# Fitting a minibinder to a helical surface of phage phiCTP1 Gp74

This site on Gp74, a protein of Clostridium phage phiCTP1, poses a problem of mixed chemistry. Along its helical surface, leucine, methionine and valine give way to amide, hydroxyl and charged side chains. A binder must cover the nonpolar portion without depriving the neighbouring polar groups of hydrogen-bond partners.

Target sequence: METDPIVPNTDALADKLHTDLGLKTEMGREYLRAIMPLALLMDRKQQDYGSANISLNGELGVMVRTQDKVSRISNLLKKEMQGKPAANNEPIVDSWTDLANYGVIGLLLRTGKWR

Starting minibinder, 63 residues: NKSKLSEEQLKSLLDQFREIVKEWDDEDALIDLAKSFIKTLAAYGAVDEELDAKAFLEYIRSN

Computed backbone of the complex, before any changes:
């Protein structure tokens, strides 16, 4: 993944949003903390590639990408259970990150907001 | 063409899968992924559901 230091620490903003939205739980706070970097990554990729690539195949294209990410996660979990070294260029966190963003993109497609 | 996918959609999905194949480093896991992709295409009438996954991967890699 890109190594550019363009990902600011967003925890304080997420914590403020947790308060301002009236969320009540510790997991709600951790959820907001987790999704802020995801939004930054998605927005950066949108600036680089635009919407047309995903729009061509819609939700079906997104589903194909999620199949790939689920399989990569499954394979890495299997290798960890077997004590095998992880792949050098595929940290499991990257696959979880991409999968989460594809989920949101699927929602944007379903609601007519991916453009 | 009996598929519910346009020729452009099908080409784009095949191109997308071709890029994924280039990034994969576990052949047995990739064969399982190809089976899932074939099922997806078959649900839209684009390929035969019984298409062999290894043969499909060879086709993808050659094009």
């Amino acid at each position: 993944m890109e190594t550019d230091p363009i990902v600011p620490n967003t925890d304080a903003l997420a914590d403020k949003l947790h308060t301002d939205l009236g969320l009540k739980t510790e997991m709600g706070r951790e959820y907001l903390r987790a999704i802020m970097p995801l939004a930054l990554l998605m927005d950066r990729k949108q600036q680089d590639y635009g919407s047309a690539n995903i729009s061509l195949n819609g939700e079906l294209g997104v589903m194909v990408r999620t199949q790939d990410k689920v399989s990569r996660i499954s394979n890495l979990l299997k290798k960890e259970m077997q004590g095998k070294p992880a792949a050098n260029n595929e940290p499991i966190v990257d696959s979880w990150t991409d999968l989460a963003n594809y989920g949101v993109i699927g929602l944007l497609l379903r609601t007519g907001k991916w453009r | 063409n009996k598929s519910k996918l346009s020729e452009e959609q099908l080409k784009s999905l095949l191109d997308q899968f071709r890029e994924i194949v280039k990034e994969w480093d576990d052949e047995d896991a990739l064969i399982d992924l190809a089976k899932s992709f074939i099922k997806t295409l078959a649900a839209y009438g684009a390929v035969d559901e019984e298409l062999d996954a290894k043969a499909f991967l060879e086709y993808i890699r050659s094009n």

All structures and outcomes here come from computational prediction, and real binding may differ.

The binder initially presents two helices and their connecting loop. Its L13, F37 and Y44 meet the target's nonpolar L60 or V64, while its E23 and W24 reach the polar stretch around target R72. Each variant makes one or two changes to the incumbent, the best design so far, and is judged against it.

## L13H

With L13H in the binder's first helix, predicted binding is much weaker. Leucine lies against target N57 and L60, whereas the histidine variant cannot be placed reliably on the target. A polar imidazole is plausibly a poor substitute for hydrocarbon beside L60. The starting design remains the incumbent.

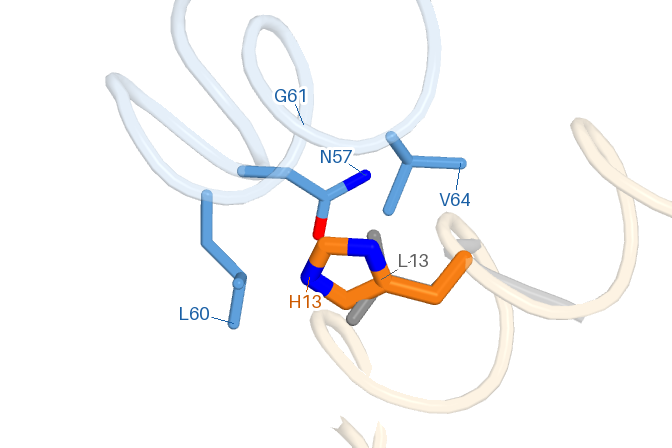
L13H overlaid on the earlier design's pose near target N57, L60, G61 and V64, with the old side chain gray, the new one orange and target residues blue. These views use one predicted model apiece and draw its polar contacts as dashes; the discussion ignores those that don't recur across predictions.

## F37M

F37M, in the second helix, lowers predicted affinity. The phenylalanine rests on target V64, but with methionine the binding arrangement becomes uncertain. Both are hydrophobic, so the rigid, flat shape of the ring may be what matters. F37 stays.

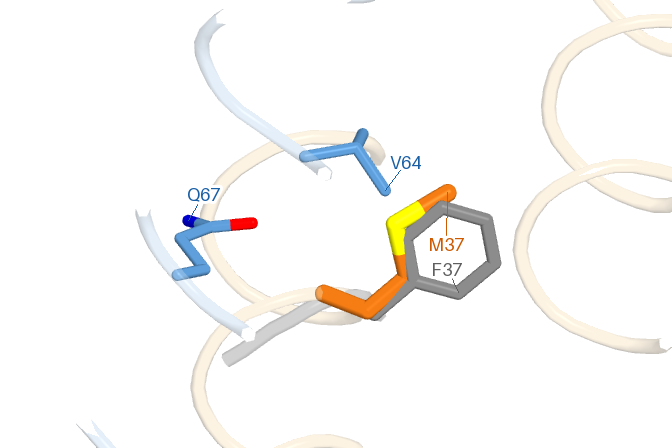
F37M beside target V64 and Q67.

## L13F and E23D

Together, L13F and E23D leave predicted binding about the same. Binder F13 touches target L60 and V64 in place of N57 and L60, and the shorter D23 preserves the salt bridge to target R72. Binder S36 also gains a backbone hydrogen bond with target Q67. Each replacement keeps the chemical character of the original, which may explain the tolerance. Neither is adopted.

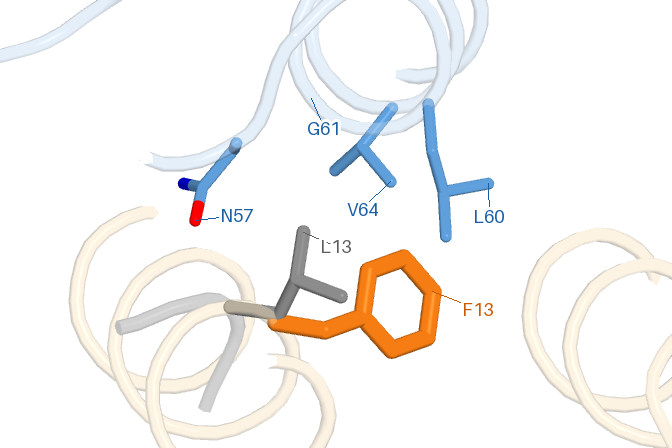
L13F among target N57, L60, G61 and V64.

## S36Q

S36Q makes little difference to predicted affinity. This second-helix serine only grazes target Q67, and the longer glutamine merely brushes Q67 and S71, so its amide appears to find no firm partner. A new contact between binder E8 and target L56 brings no evident benefit. The incumbent stands.

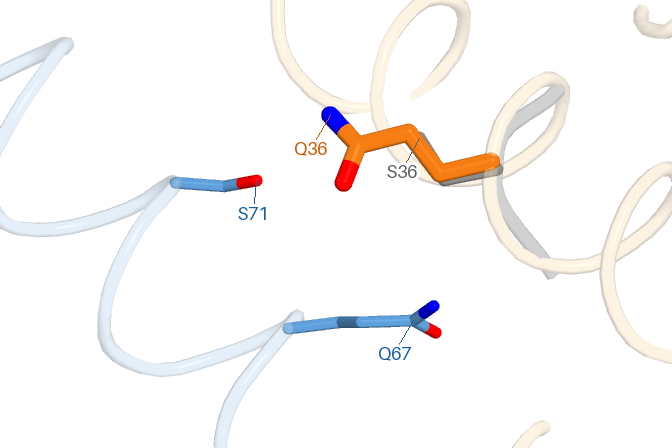
S36Q near target Q67 and S71.

## T40A

The T40A variant is expected to be a weaker binder. In the second helix, threonine both packs against target M63 and hydrogen-bonds to Q67. Alanine lacks the reach and the hydroxyl for this double role, a likely cause of the loss, although the variant's placement is too uncertain to confirm it. T40 is retained.

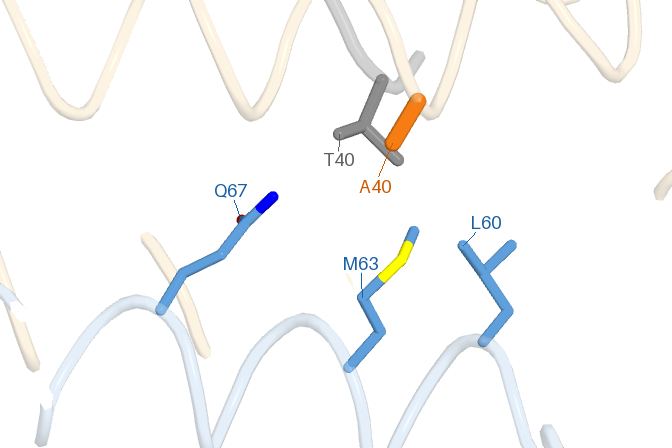
T40A with target L60, M63 and Q67.

## W24Y

The modelled interface improves with W24Y, in the binder's connecting loop. Tryptophan lies against target S71 and R72. Tyrosine keeps the R72 contact and forms hydrogen bonds to S71 and to D68, including the D68 backbone. Binder A29 also gains a backbone hydrogen bond with target S71.

A phenol seems well suited to this polar stretch, since it offers a ring to the arginine and ends in a hydroxyl that can donate and accept hydrogen bonds. This variant becomes the incumbent.

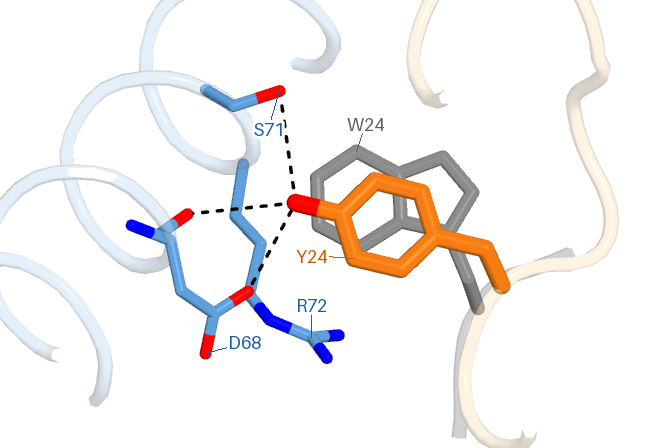
W24Y beside target D68, S71 and R72.

## L5N

After L5N, predicted affinity is much lower. This leucine, in a loop near the binder's N-terminus, makes only glancing contact with target L60, and the asparagine variant has no dependable bound pose. So faint a contact does not explain the loss; the leucine may help support the binder's own fold. L5 is kept.

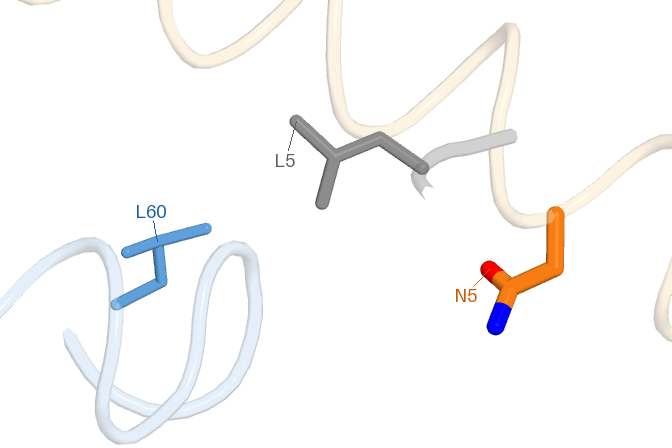
L5N overlaid on the earlier design's pose, near target L60.

## L33F

L33F is expected to make a much stronger binder. From the second helix, leucine packs against target Q67, D68 and S71. Phenylalanine retains Q67 and D68, extends to V64 and has a backbone hydrogen bond with S71. Elsewhere, binder E8 and S12 meet target L56, and S12 hydrogen-bonds to target N53, while binder Q16 loses its hydrogen bond to target N57.

The larger ring probably fills the space between the helices more completely, joining the nonpolar patch to the polar stretch. F33 is carried forward alongside Y24.

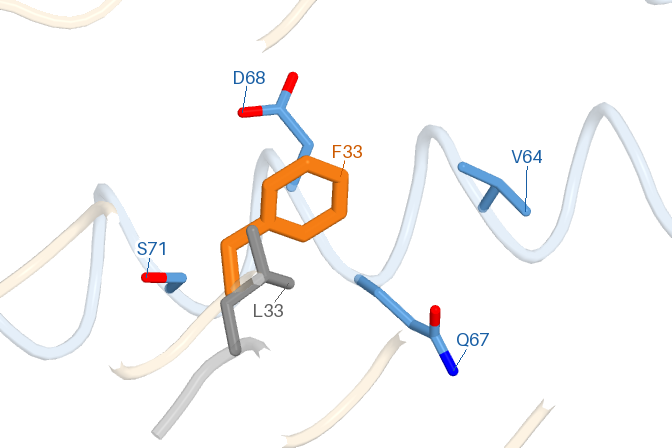
L33F among target V64, Q67, D68 and S71.

## S12G and Q16L

Pairing S12G with Q16L in the first helix strengthens predicted binding. Binder S12 hydrogen-bonds to target N53 and N57 and touches L56, whereas glycine only skims N57. Binder Q16 contacts target N53 and V64 and hydrogen-bonds to the G61 backbone; leucine instead packs against G61, V64 and R65. Binder E8 leaves target L56, and binder I20 and E23 lose their contact and salt bridge, respectively, with target R65.

The gain despite these losses suggests that nonpolar fit over the target's small glycine and neighbouring valine can outweigh exposed hydrogen bonds, for which water competes. Neither change can be credited alone, and both enter the incumbent.

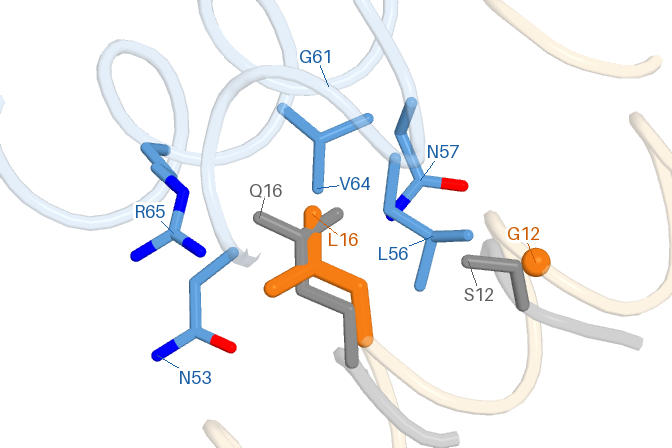
Q16L and S12G with target N53, L56, N57, G61, V64 and R65.

## D32E and Y44P

With D32E and Y44P, both in the second helix, the modelled interface deteriorates sharply. Binder D32 hydrogen-bonds to target N75, but glutamate loses that bond and only brushes S71. Binder Y44 covers target L60, while proline makes no lasting contact. Proline also lacks the backbone NH that sustains a helix. Either change could be responsible, and both are discarded.

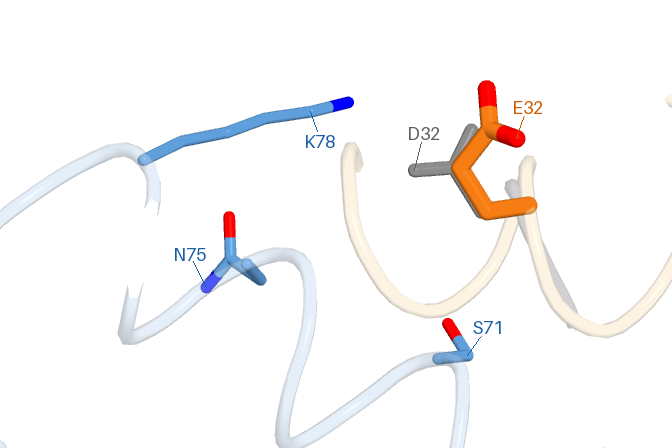
D32E near target S71, N75 and K78.

## F37W

F37W gives much weaker predicted binding. The binder's phenylalanine sits on target V64, whereas tryptophan contacts and hydrogen-bonds to D68 instead. The bulkier indole apparently cannot take the same seat, and a polar bond does not compensate. Together with the methionine result, this points to a shape requirement. F37 remains.

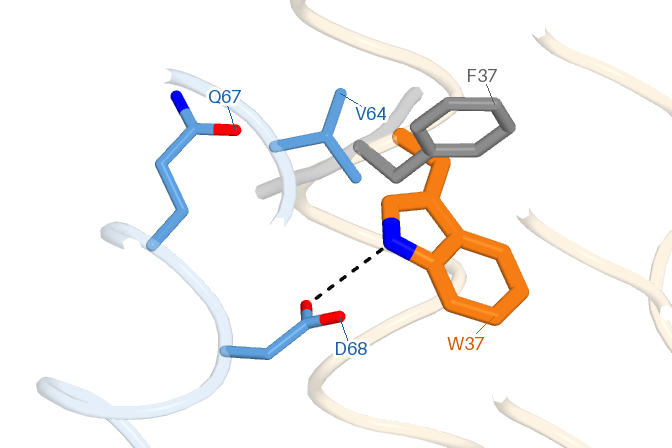
F37W beside target V64, Q67 and D68.

## L13W

Predicted affinity falls steeply with L13W. The indole still touches target L60 but gives up the leucine's contact with N57. Since phenylalanine was tolerated in an earlier paired variant, aromaticity is unlikely to be the obstacle; tryptophan may simply be too large. The incumbent keeps L13.

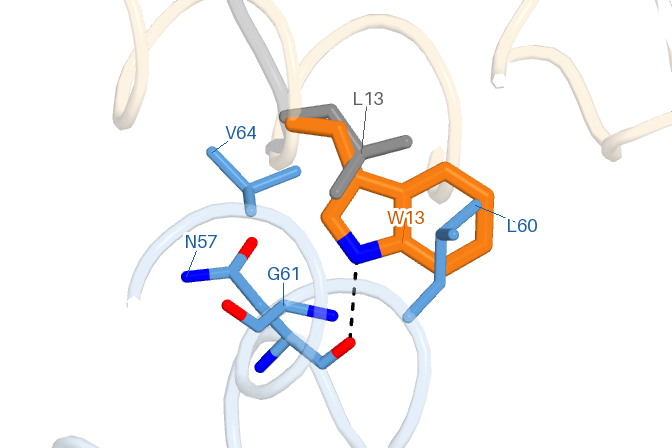
L13W among target N57, L60, G61 and V64.

## G12S and L16M

The variant combining G12S and L16M is expected to bind more weakly. Where binder G12 skims target N57, the restored serine hydrogen-bonds to N53. Methionine keeps the leucine's contacts with target G61, V64 and R65 and adds N53. Binder Q9, I20 and E23 also engage target N57, R65 and R72, respectively, the last through a salt bridge.

These added contacts do not account for the decline. Methionine's flexibility or serine's extra bulk might be costly, but the two are not separated. G12 and L16 stay.

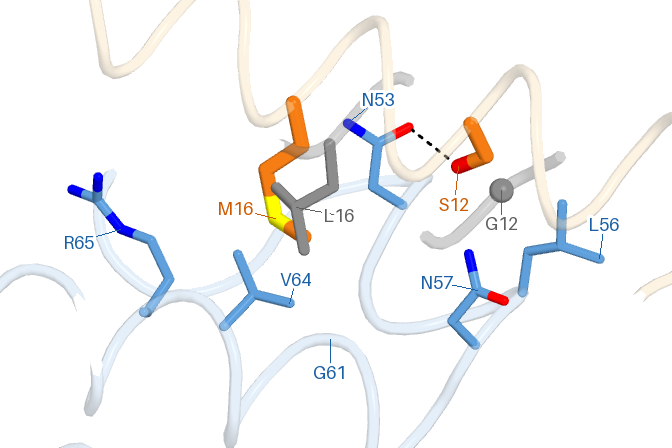
L16M and G12S with target N53, L56, N57, G61, V64 and R65.

## F33N

F33N makes the modelled interface deteriorate greatly. Asparagine hydrogen-bonds to target D68 and touches S71, but abandons the ring's packing on V64 and Q67. Binder Y24 loses its packing on target D68, and binder E23, though it forms a salt bridge with target R72, approaches the like-charged D68. This position seems to need nonpolar volume despite its polar neighbours. F33 is retained.

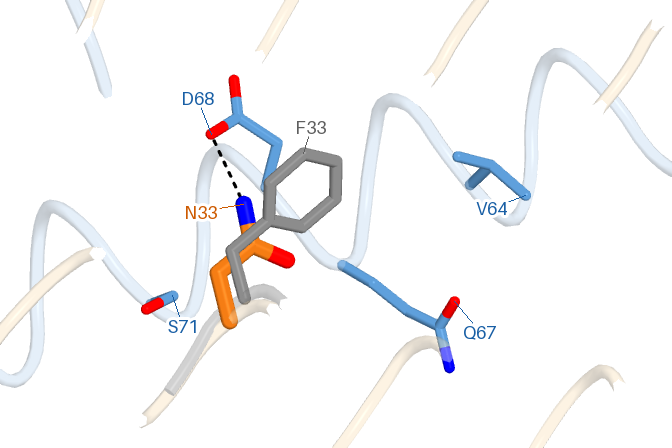
F33N among target V64, Q67, D68 and S71.

## Q9I

With Q9I in the first helix, predicted affinity is lower. Glutamine has no persistent target contact, and isoleucine only just reaches target L60. The contacts offer no clear explanation, though a largely exposed position may be better left polar. The change is dropped.

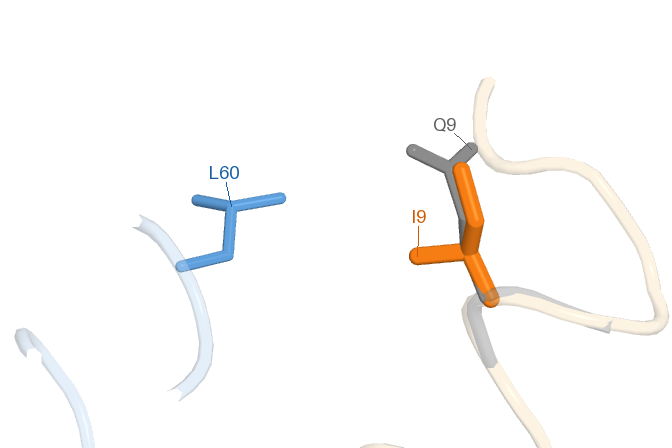
Q9I near target L60.

## E23D

E23D, now on its own, leaves predicted binding essentially unchanged. The glutamate grazes target R72, and aspartate makes no consistent contact. Binder D25 forms a salt bridge with R72 and binder I20 touches target R65, while binder Y24 and A29 lose backbone hydrogen bonds with target D68 and S71, respectively. These gains and losses may roughly cancel. E23 stays.

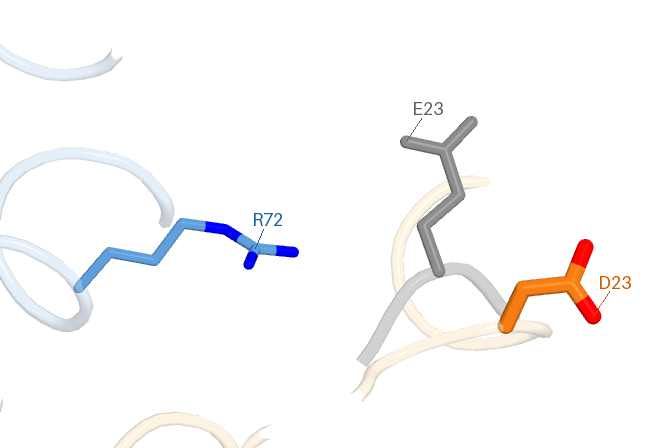
E23D near target R72.

## L13A and F37M

Combining L13A with F37M yields what is expected to be a much weaker binder. Alanine keeps the contact with target L60 but loses N57, and methionine, like phenylalanine, touches V64. Binder L5 now packs on target L60 as binder Y44 leaves it. Smaller or more flexible side chains probably loosen this patch, but F37M was already unfavorable in the starting design, so alanine's share is unknown. Neither change is kept.

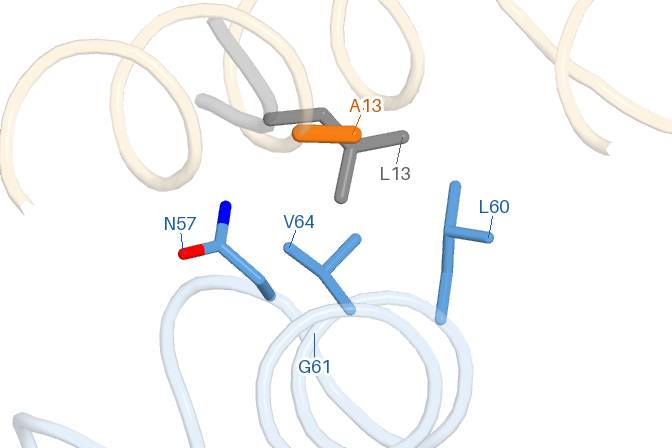
L13A among target N57, L60, G61 and V64.

## I20N

For I20N, in the first helix, predicted binding is far weaker. Both side chains lie against target D68, and binder F33 loses its backbone hydrogen bond with target S71. That modest difference hardly explains so large an effect; burying an amide in place of hydrocarbon may carry a desolvation cost. I20 is retained.

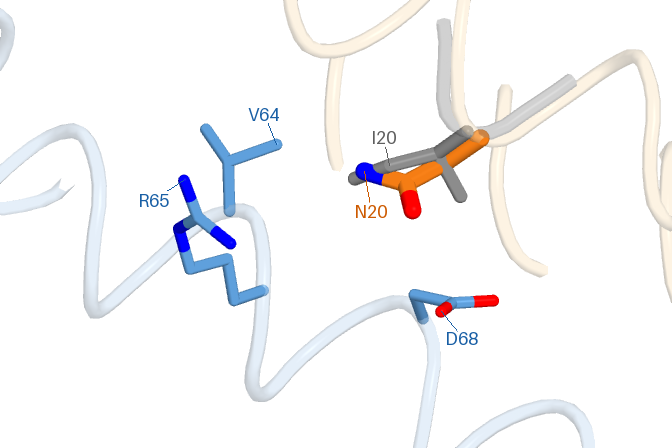
I20N with target V64, R65 and D68.

## The final design

The best design overall carries S12G, Q16L, W24Y and L33F. Its interface is confidently modelled, and its predicted affinity is much higher than that of the starting design.

Final sequence: NKSKLSEEQLKGLLDLFREIVKEYDDEDALIDFAKSFIKTLAAYGAVDEELDAKAFLEYIRSN

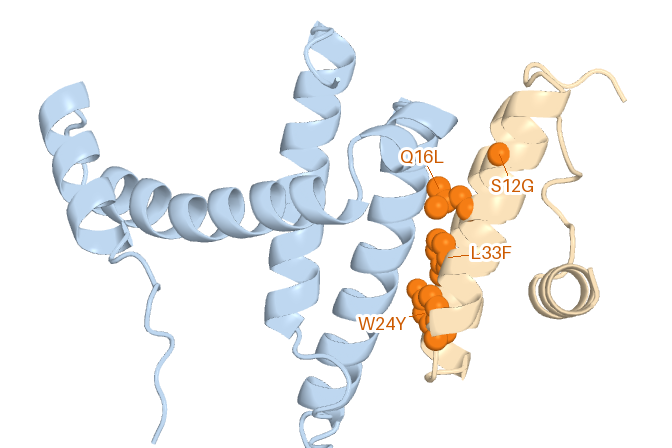
The final complex, with the target pale blue, the binder pale orange and side chains that differ from the start as orange spheres.

## What this target wants from a binder

The predictions favor closely fitted hydrophobic side chains over target L60, G61 and V64, continuing toward D68. On the binder, that means leucine at 13, where phenylalanine also appears tolerable, leucine at 16 paired with glycine at 12, isoleucine at 20, and phenylalanine at 33 and 37. Binder Y44 adds cover for target L60, and L5 is worth preserving despite its marginal contact.

Where the surface turns polar, the models favor side chains that both pack and hydrogen-bond: binder Y24 at target D68 and R72, and binder T40 at target M63 and Q67. At the rim, binder D25, D26 and D32 meet target N89, K79 and N75, respectively, although none is tested alone. Binder positions 23 and 36 accept the polar replacements tried.

The predictions argue against polar replacements at binder positions 5, 13, 20 and 33, tryptophan at 13 or 37, methionine at 37, alanine at 40 and isoleucine at 9. Proline in the second helix is suspect, though tested only in a pair. Above all, they disfavor giving up well-fitted nonpolar packing on V64 of the target in exchange for a hydrogen bond to its D68.